# Reading a nanobody interface on an A/B barrel protein

The surface this nanobody covers is formed by two helical stretches and their adjoining loops, where acidic side chains border a patch of small and nonpolar ones. It belongs to a stress responsive A/B barrel domain protein from [Eubacterium] brachy. None of these binders has been made or assayed, so every structure and binding effect is a prediction.

Target sequence: MLEHIVMWQMNDDLENVEIVKNLIKERVEALDGVVPDVRKIEVMKDMAETSTHDIAIFVHVEDEKALERYLRHEAHVEVSEKFIKPYTKNRVCIDFKIKPSGNRFYNQ

Starting nanobody: EVQLVESGGGLVQAGGSLRLSCVASGITLGNGALAWYRQPPGNERDWVATIHKSVTFYADSVKGRFTVSRDNAKNTLYLQMNSLEPEDTATYYCWDKKNDIWGQGTLVTVSS

Folding the sequences together gives this model.
């Protein structure tokens, strides 16, 4: 099992950052039904004051090949190009192995 | 007892239209992720369209011609297919991600 986590900061000049974050959450979480290799997608957008980044995506996939299929899928590319890249900066990403278990997806 | 049943397939001339339906029984589709796939003769099953909540996605090959929708009151997923081309000939399947179940398929044949 593989956990794929990506975080961004929102661009400084957005007129309504909350609307943009809501659109990102809606579009990205909908990818859960597009790519059969994805077990779960969740977007966190309501950050505590201590956060250095403004939005995070958590993706749970079977393995590295499944992650590659997800990232290259035409629906994922569309969401990234239209809804994420124009409004975000300072992307950071971690990918790590997890046990195939019923553990809380985001506590590992 | 839990199943998805597709209908609405058939023979149509190029440029024509068809509307496919996928009726669920034994489960409620709700706002979960639902998809259409198609398998052309002698080929692998290809993704066509997905609806999840109010968001829709389409394969590039069908954008502008196909529309996916759902009617929760009827527990039914739809695929409206316009401007059909011979390359759209395939068996069309619906898929419910939550339960990981597929329908048995409905054949669409587009003649030139």
């Amino acid at each position: 099992m593989l956990e794929h986590i990506v975080m961004w900061q929102m661009n400084d000049d957005l007129e309504n950052v909350e609307i943009v974050k809501n659109l990102i959450k809606e579009r990205v979480e909908a990818l859960d039904g597009v790519v059969p290799d994805v077990r779960k997608i969740e977007v966190m957008k309501d950050m505590a004051e201590t956060s250095t980044h403004d939005i995070a995506i958590f993706v749970h996939v079977e393995d590295e090949k499944a992650l590659e299929r997800y990232l290259r899928h035409e629906a994922h590319v569309e969401v990234s190009e239209k809804f994420i890249k124009p409004y975000t900066k300072n992307r950071v990403c971690i990918d790590f192995k997890i046990k195939p278990s019923g553990n809380r997806f985001y506590n590992q | 007892e839990v199943q998805l049943v597709e209908s609405g397939g058939g023979l149509v001339q190029a440029g024509g239209s068809l509307r496919l339906s996928c009726v669920a029984s034994g489960i409620t589709l709700g706002n979960g992720a639902l998809a259409w796939y198609r398998q052309p003769p002698g080929n692998e099953r290809d993704w066509v369209a997905t609806i999840h909540k109010s968001v829709t996605f389409y394969a590039d090959s069908v954008k502008g011609r196909f529309t996916v929708s759902r009617d929760n009151a009827k527990n039914t997923l739809y695929l409206q297919m316009n401007s059909l081309e011979p390359e759209d000939t395939a068996t069309y399947y619906c898929w419910d991600k939550k339960n990981d179940i597929w329908g048995q398929g409905t054949l669409v044949t587009v003649s030139s």

Residues are numbered sequentially along each chain, not by an antibody scheme. Every change is in the binder, and each design is built on and compared with the best design so far.

## Design 1

What does Ala33Val + Ser54Arg do to the starting nanobody?

Result: A predicted loss. In CDR1, Val33 touches target Gly33 as alanine does, while in CDR2, Arg54 replaces a hydrogen bond to target Glu26 with a salt bridge. Binder Lys97, however, loses its packing on target Asp32 and its hydrogen bond to the Val38 backbone. The new charge pair apparently cannot compensate.

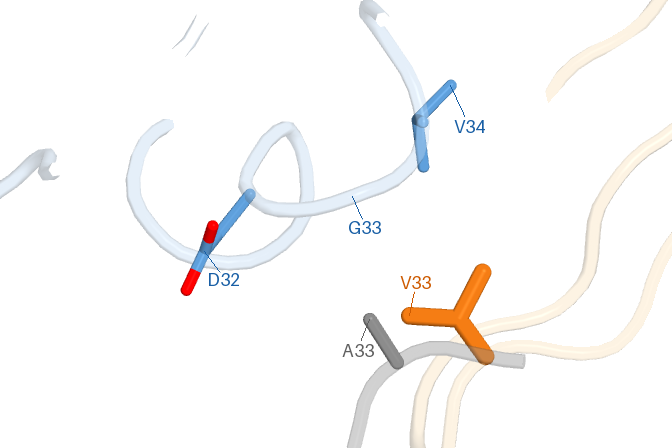
Ala33Val near target Asp32, Gly33 and Val34, with the old side chain gray, the new one orange and target residues blue. These views use one predicted model apiece and draw its polar contacts as dashes; the description keeps to bonds found in a majority of the models.

## Design 2

How does Ala35Arg + Phe57Met fare?

Result: The modelled interaction gets much weaker, and no reliable complex emerges. Binder Ala35 only grazes target Gly33, whereas Phe57 in CDR2 lies against target Arg27, Ala30, Leu31, Val34, Ala75 and Val79. A bulky arginine or the missing ring could be responsible.

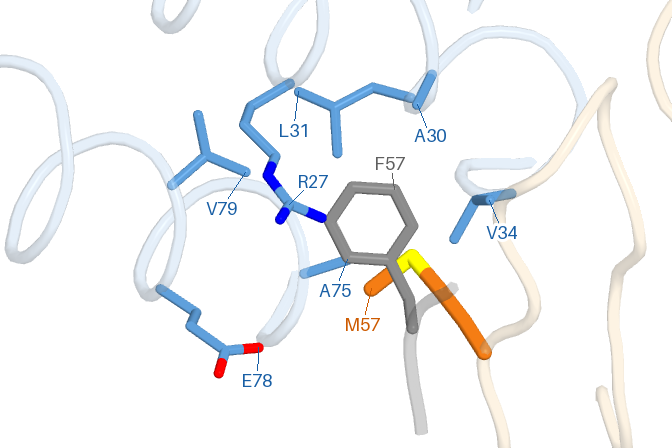
Phe57Met with target Arg27, Ala30, Leu31, Val34, Ala75 and Val79.

## Design 3

What follows from Phe57Val alone?

Result: A large predicted loss, with the binder's placement uncertain. Valine is nonpolar too, but probably too short to span both target helices as the phenyl ring does.

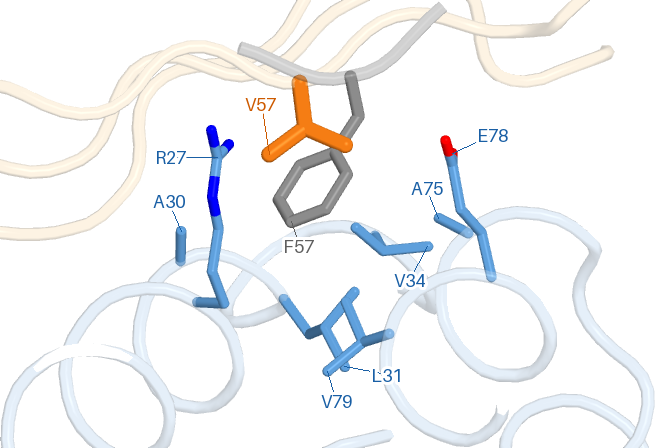
Phe57Val near target Ala30, Leu31, Val34 and Val79.

## Design 4

What is the effect of His52Ile?

Result: Predicted binding falls sharply, leaving no dependable pose. His52 in CDR2 rests on target Ala30. Its flat, polar ring may suit this spot, near exposed backbone, better than a branched hydrocarbon does.

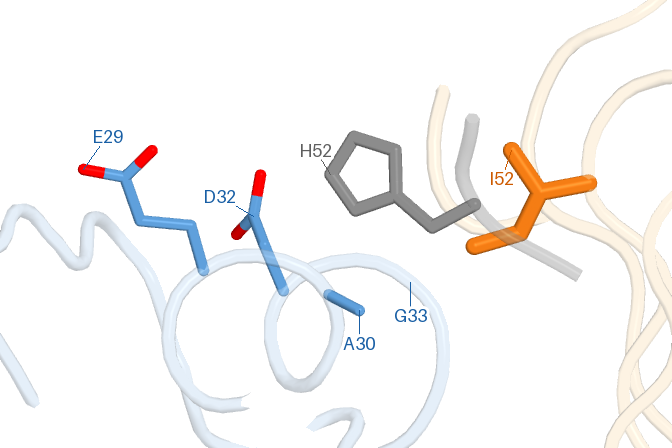
His52Ile near target Glu29, Ala30, Asp32 and Gly33.

## Design 5

How does the interface respond to Ala33Gln + Val55Leu?

Result: The modelled interaction becomes far weaker and the pose unreliable. Binder Ala33 sits against target Gly33, and Val55 in CDR2 against target Glu26, Arg27 and Ala30. Both replacements are larger, so either might crowd the helix.

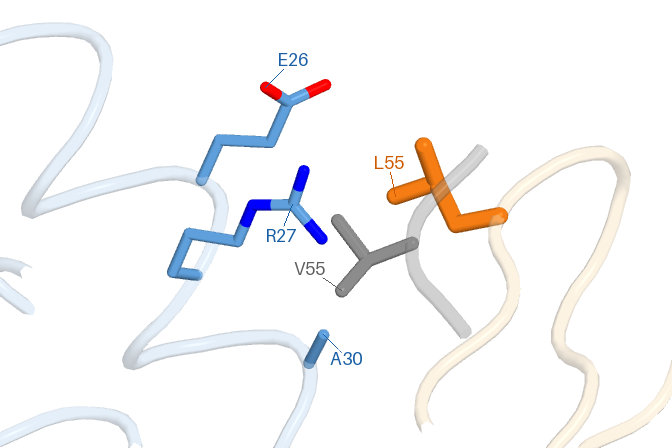
Val55Leu beside target Glu26, Arg27 and Ala30.

## Design 6

What happens with Ala59Tyr + Trp95Leu?

Result: A large predicted loss, without a trustworthy complex. The changes put a ring in CDR2, where Ala59 just brushes target Glu74, and remove one from CDR3, where Trp95 leans on target Pro36. This design cannot separate their effects.

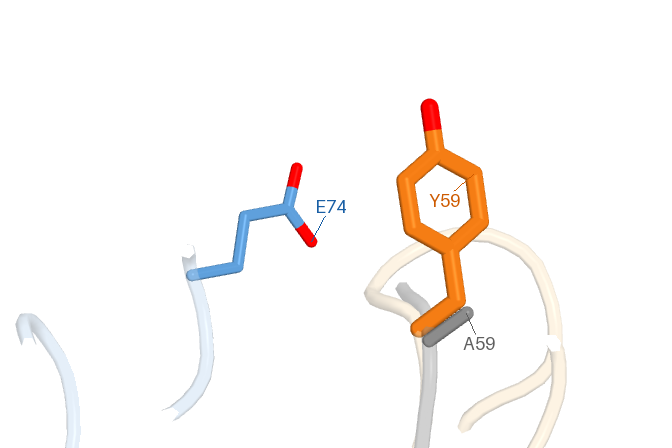
Ala59Tyr near target Glu74.

## Design 7

What does Thr50Pro + Ser54Asn bring?

Result: Much weaker modelled binding, with no settled pose. Thr50 in CDR2 hydrogen-bonds to the target Gly33 backbone and contacts Gly33 and Val34. Proline lacks that hydroxyl and may distort the binder's strand, though Asn54 could also disturb the bond to target Glu26.

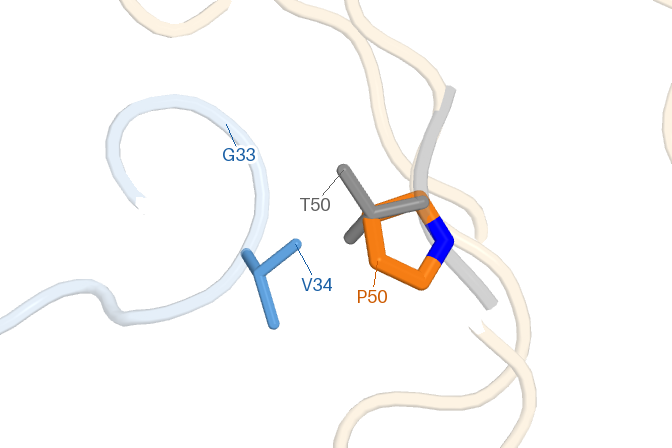
Thr50Pro beside target Gly33 and Val34.

## Design 8

How does Thr56Pro + Phe57Leu compare?

Result: The modelled interaction gets weaker. Binder Pro56, like threonine, hardly reaches target Arg27. Leu57 holds on to target Ala30 and Leu31 but gives up Arg27, Val34, Ala75 and Val79. This again suggests that the ring's reach matters, although proline may contribute.

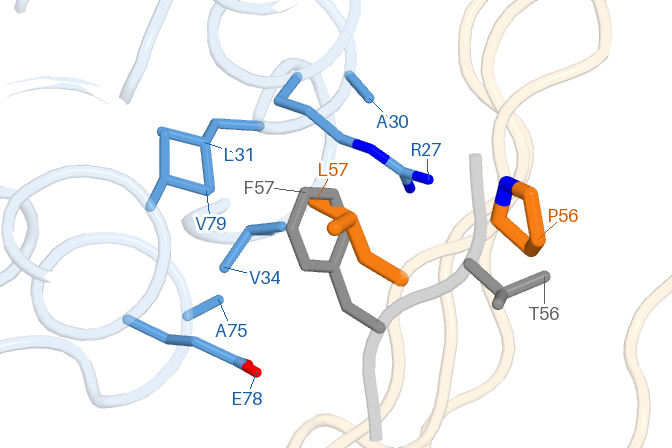
Thr56Pro and Phe57Leu with target Arg27, Ala30, Leu31, Val34, Ala75 and Val79.

## Design 9

What comes of Ala33Thr + Val55Leu?

Result: The predicted loss is large, and the binder cannot be placed with confidence. Threonine adds a branch facing target Gly33, and leucine adds length facing Glu26, Arg27 and Ala30. Leu55 is shared with design 5, but both designs also enlarge binder position 33, so the cause stays open.

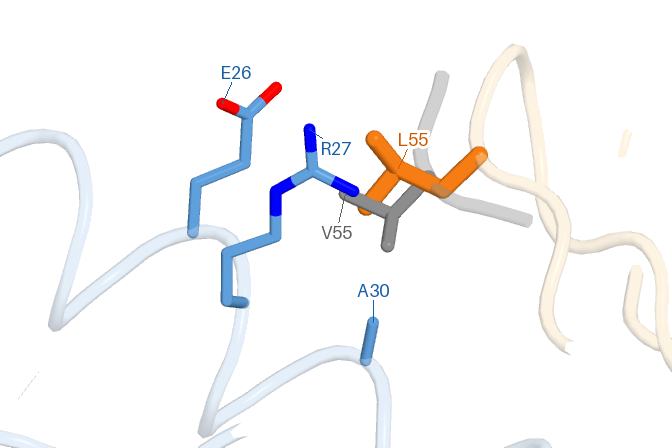
Val55Leu with target Glu26, Arg27 and Ala30.

## Design 10

What does Ala35Ser + Ser54His do?

Result: A predicted gain, making this the best design so far, and both changes carry forward. Binder Ser35 turns a glancing contact into a hydrogen bond with the target Gly33 backbone. His54 keeps the hydrogen bond to target Glu26 and also packs against it. Nearby, binder His52 gains packing and a backbone hydrogen bond at target Asp32. Either change, or both, may drive the gain.

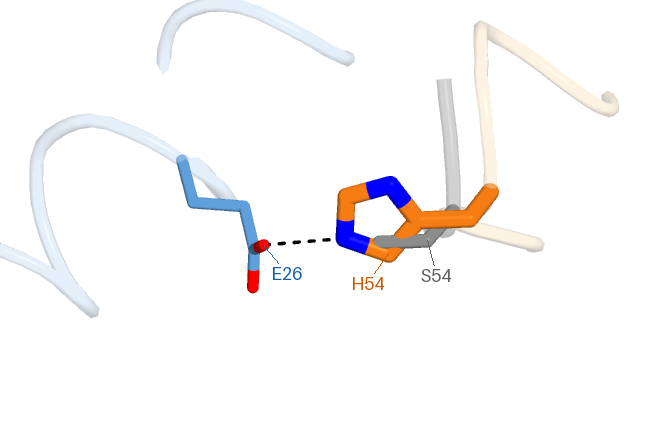
Ser54His beside target Glu26.

## Design 11

How does Ala33Met + Ala59Val fare?

Result: The modelled interaction weakens greatly, and no credible pose remains. Both binder alanines grow, one against target Gly33 and one at the fringe of Glu74. Crowding is plausible at either site.

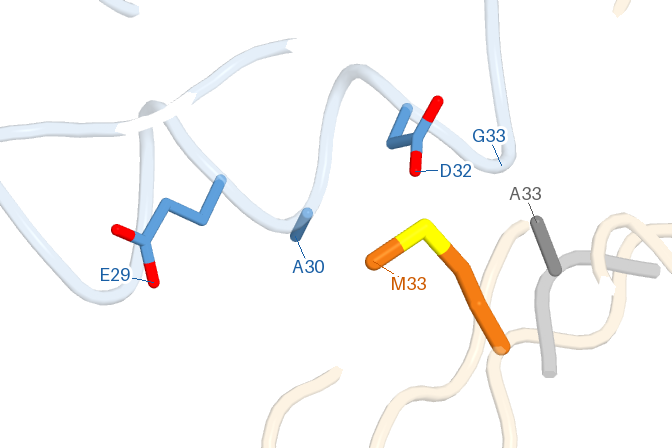
Ala33Met near target Ala30, Asp32 and Gly33.

## Design 12

What follows from Ala59Arg + Lys97Trp?

Result: A large predicted loss, with the arrangement of the complex in doubt. Lys97 in CDR3 forms a salt bridge with target Asp32, touches Gly33 and hydrogen-bonds to the Val38 and Arg39 backbone. Tryptophan lacks the charged tip for that network. Binder Arg59 might complement target Glu74, but it does not rescue the design and may itself do harm.

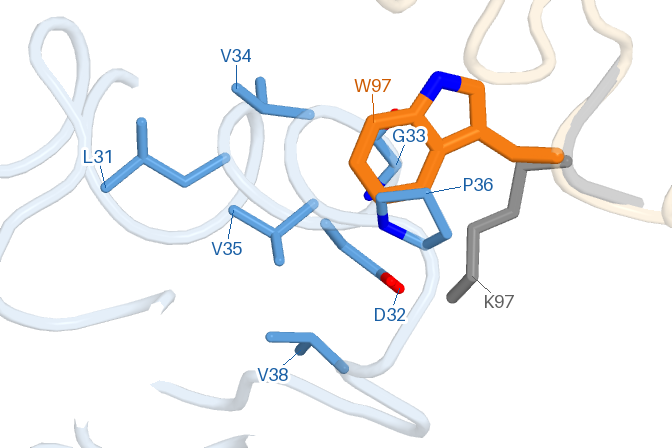
Lys97Trp laid onto the earlier design's pose, near target Asp32, Gly33, Pro36 and Val38.

## Design 13

What is the effect of Ala33Gly?

Result: The modelled interaction gets stronger, and this becomes the best design so far. Without its methyl group, binder position 33 scarcely meets target Gly33. Binder Thr50 now packs there, Trp47 regains target Glu74, and Lys97 hydrogen-bonds to the Asp32 backbone, although His52 loses its backbone bonds to Ala30 and Asp32. Less bulk may let the surfaces settle together, which fits the predicted losses in every design with a larger residue here.

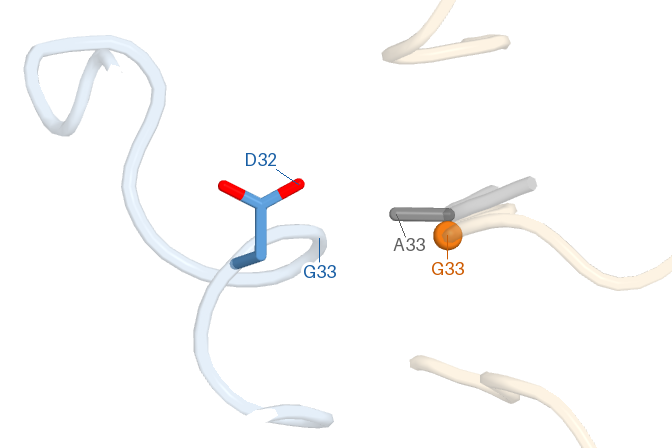
Ala33Gly near target Asp32 and Gly33.

## Design 14

What happens with Ser35Asn + Trp95Leu?

Result: A predicted gain, and both changes enter the best design so far. Binder Asn35 preserves the hydrogen bond to the target Gly33 backbone. Leu95 makes no lasting target contact, whereas tryptophan covers Gly33 and Pro36. Binder His52 now packs on target Gly33, and Lys97 on Pro36. With other contacts lost, these shifts do not clearly explain the gain. Leu95 is tolerated here, which casts suspicion on Tyr59 in design 6, though the backgrounds differ.

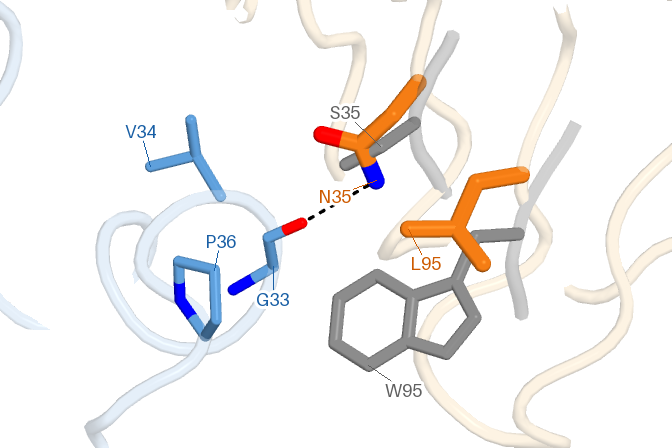
Ser35Asn and Trp95Leu with target Gly33, Val34 and Pro36.

## Design 15

How does Ala59Tyr + Lys97Ile compare?

Result: Predicted binding drops steeply, with no convincing pose. Binder Lys97 hydrogen-bonds to the target Asp32 backbone and lies along Gly33 and Pro36, and isoleucine has neither its reach nor its amine. Tyr59 again adds bulk near target Glu74, so both changes are suspect.

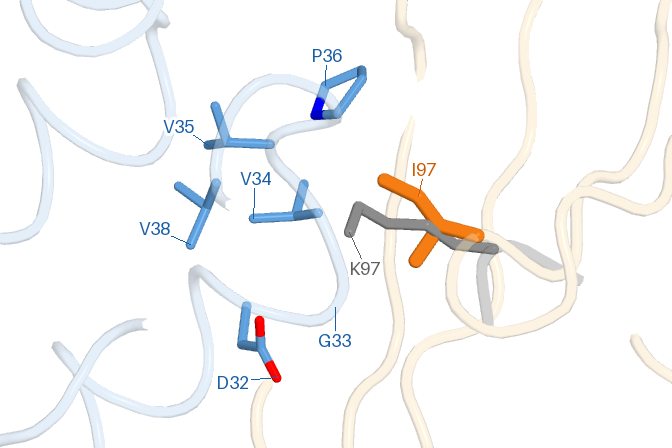
Lys97Ile near target Asp32, Gly33 and Pro36.

## Design 16

What comes of His54Ser + Thr56Pro?

Result: A large predicted loss. Binder Ser54 keeps neither histidine's hydrogen bond nor its packing with target Glu26, and Pro56 loses threonine's faint touch on Arg27. Serine does reach Glu26 in the starting nanobody, so proline may be reshaping CDR2.

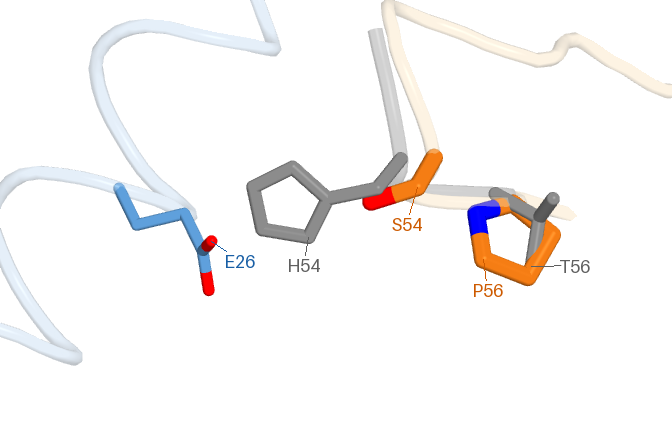
His54Ser and Thr56Pro with target Glu26.

## What this target wants from a binder

Design 14 is the best overall. It carries Ala33Gly + Ala35Asn + Ser54His + Trp95Leu, and its confidently modelled interaction is much stronger than the starting one.

Final nanobody: EVQLVESGGGLVQAGGSLRLSCVASGITLGNGGLNWYRQPPGNERDWVATIHKHVTFYADSVKGRFTVSRDNAKNTLYLQMNSLEPEDTATYYCLDKKNDIWGQGTLVTVSS

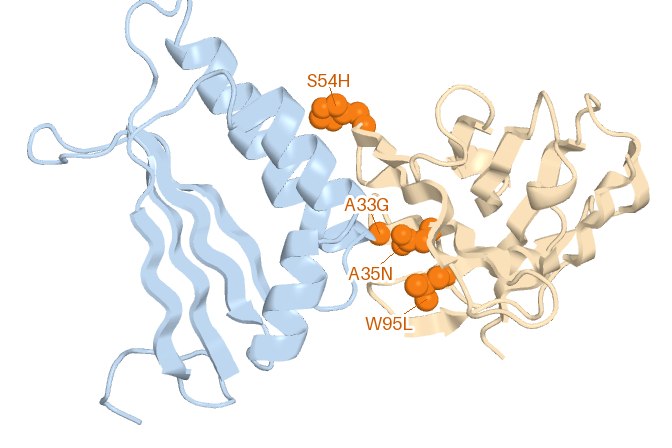
The whole final complex, with the target pale blue, the binder pale orange and side chains that differ from the start as orange spheres.

The predictions favor a broad nonpolar ring at binder position 57, where phenylalanine covers target Ala30, Leu31, Val34, Ala75 and Val79. Compact Val55 and Thr50 and the ring of His52 flank it. In the framework, Trp47 packs on target Val34, His73 and Ala75, Asp60 meets Glu74 despite their like charges, and Lys63 pairs with Glu78. These three are never varied.

Around target Gly33, the models prefer glycine at binder position 33 and a modest hydrogen-bond donor, such as asparagine, at 35. They also favor histidine at 54 against target Glu26, and a long, amine-tipped lysine at 97 beside Asp32 and Pro36. Position 95 does not need to be aromatic.

The clearest predicted penalties come from shrinking Phe57 to valine and replacing His52 with isoleucine. On the weaker evidence of paired changes, the predictions also discourage extra bulk at 33, 55 or 59, arginine at 35, proline at 50 or 56, and a nonpolar residue at 97.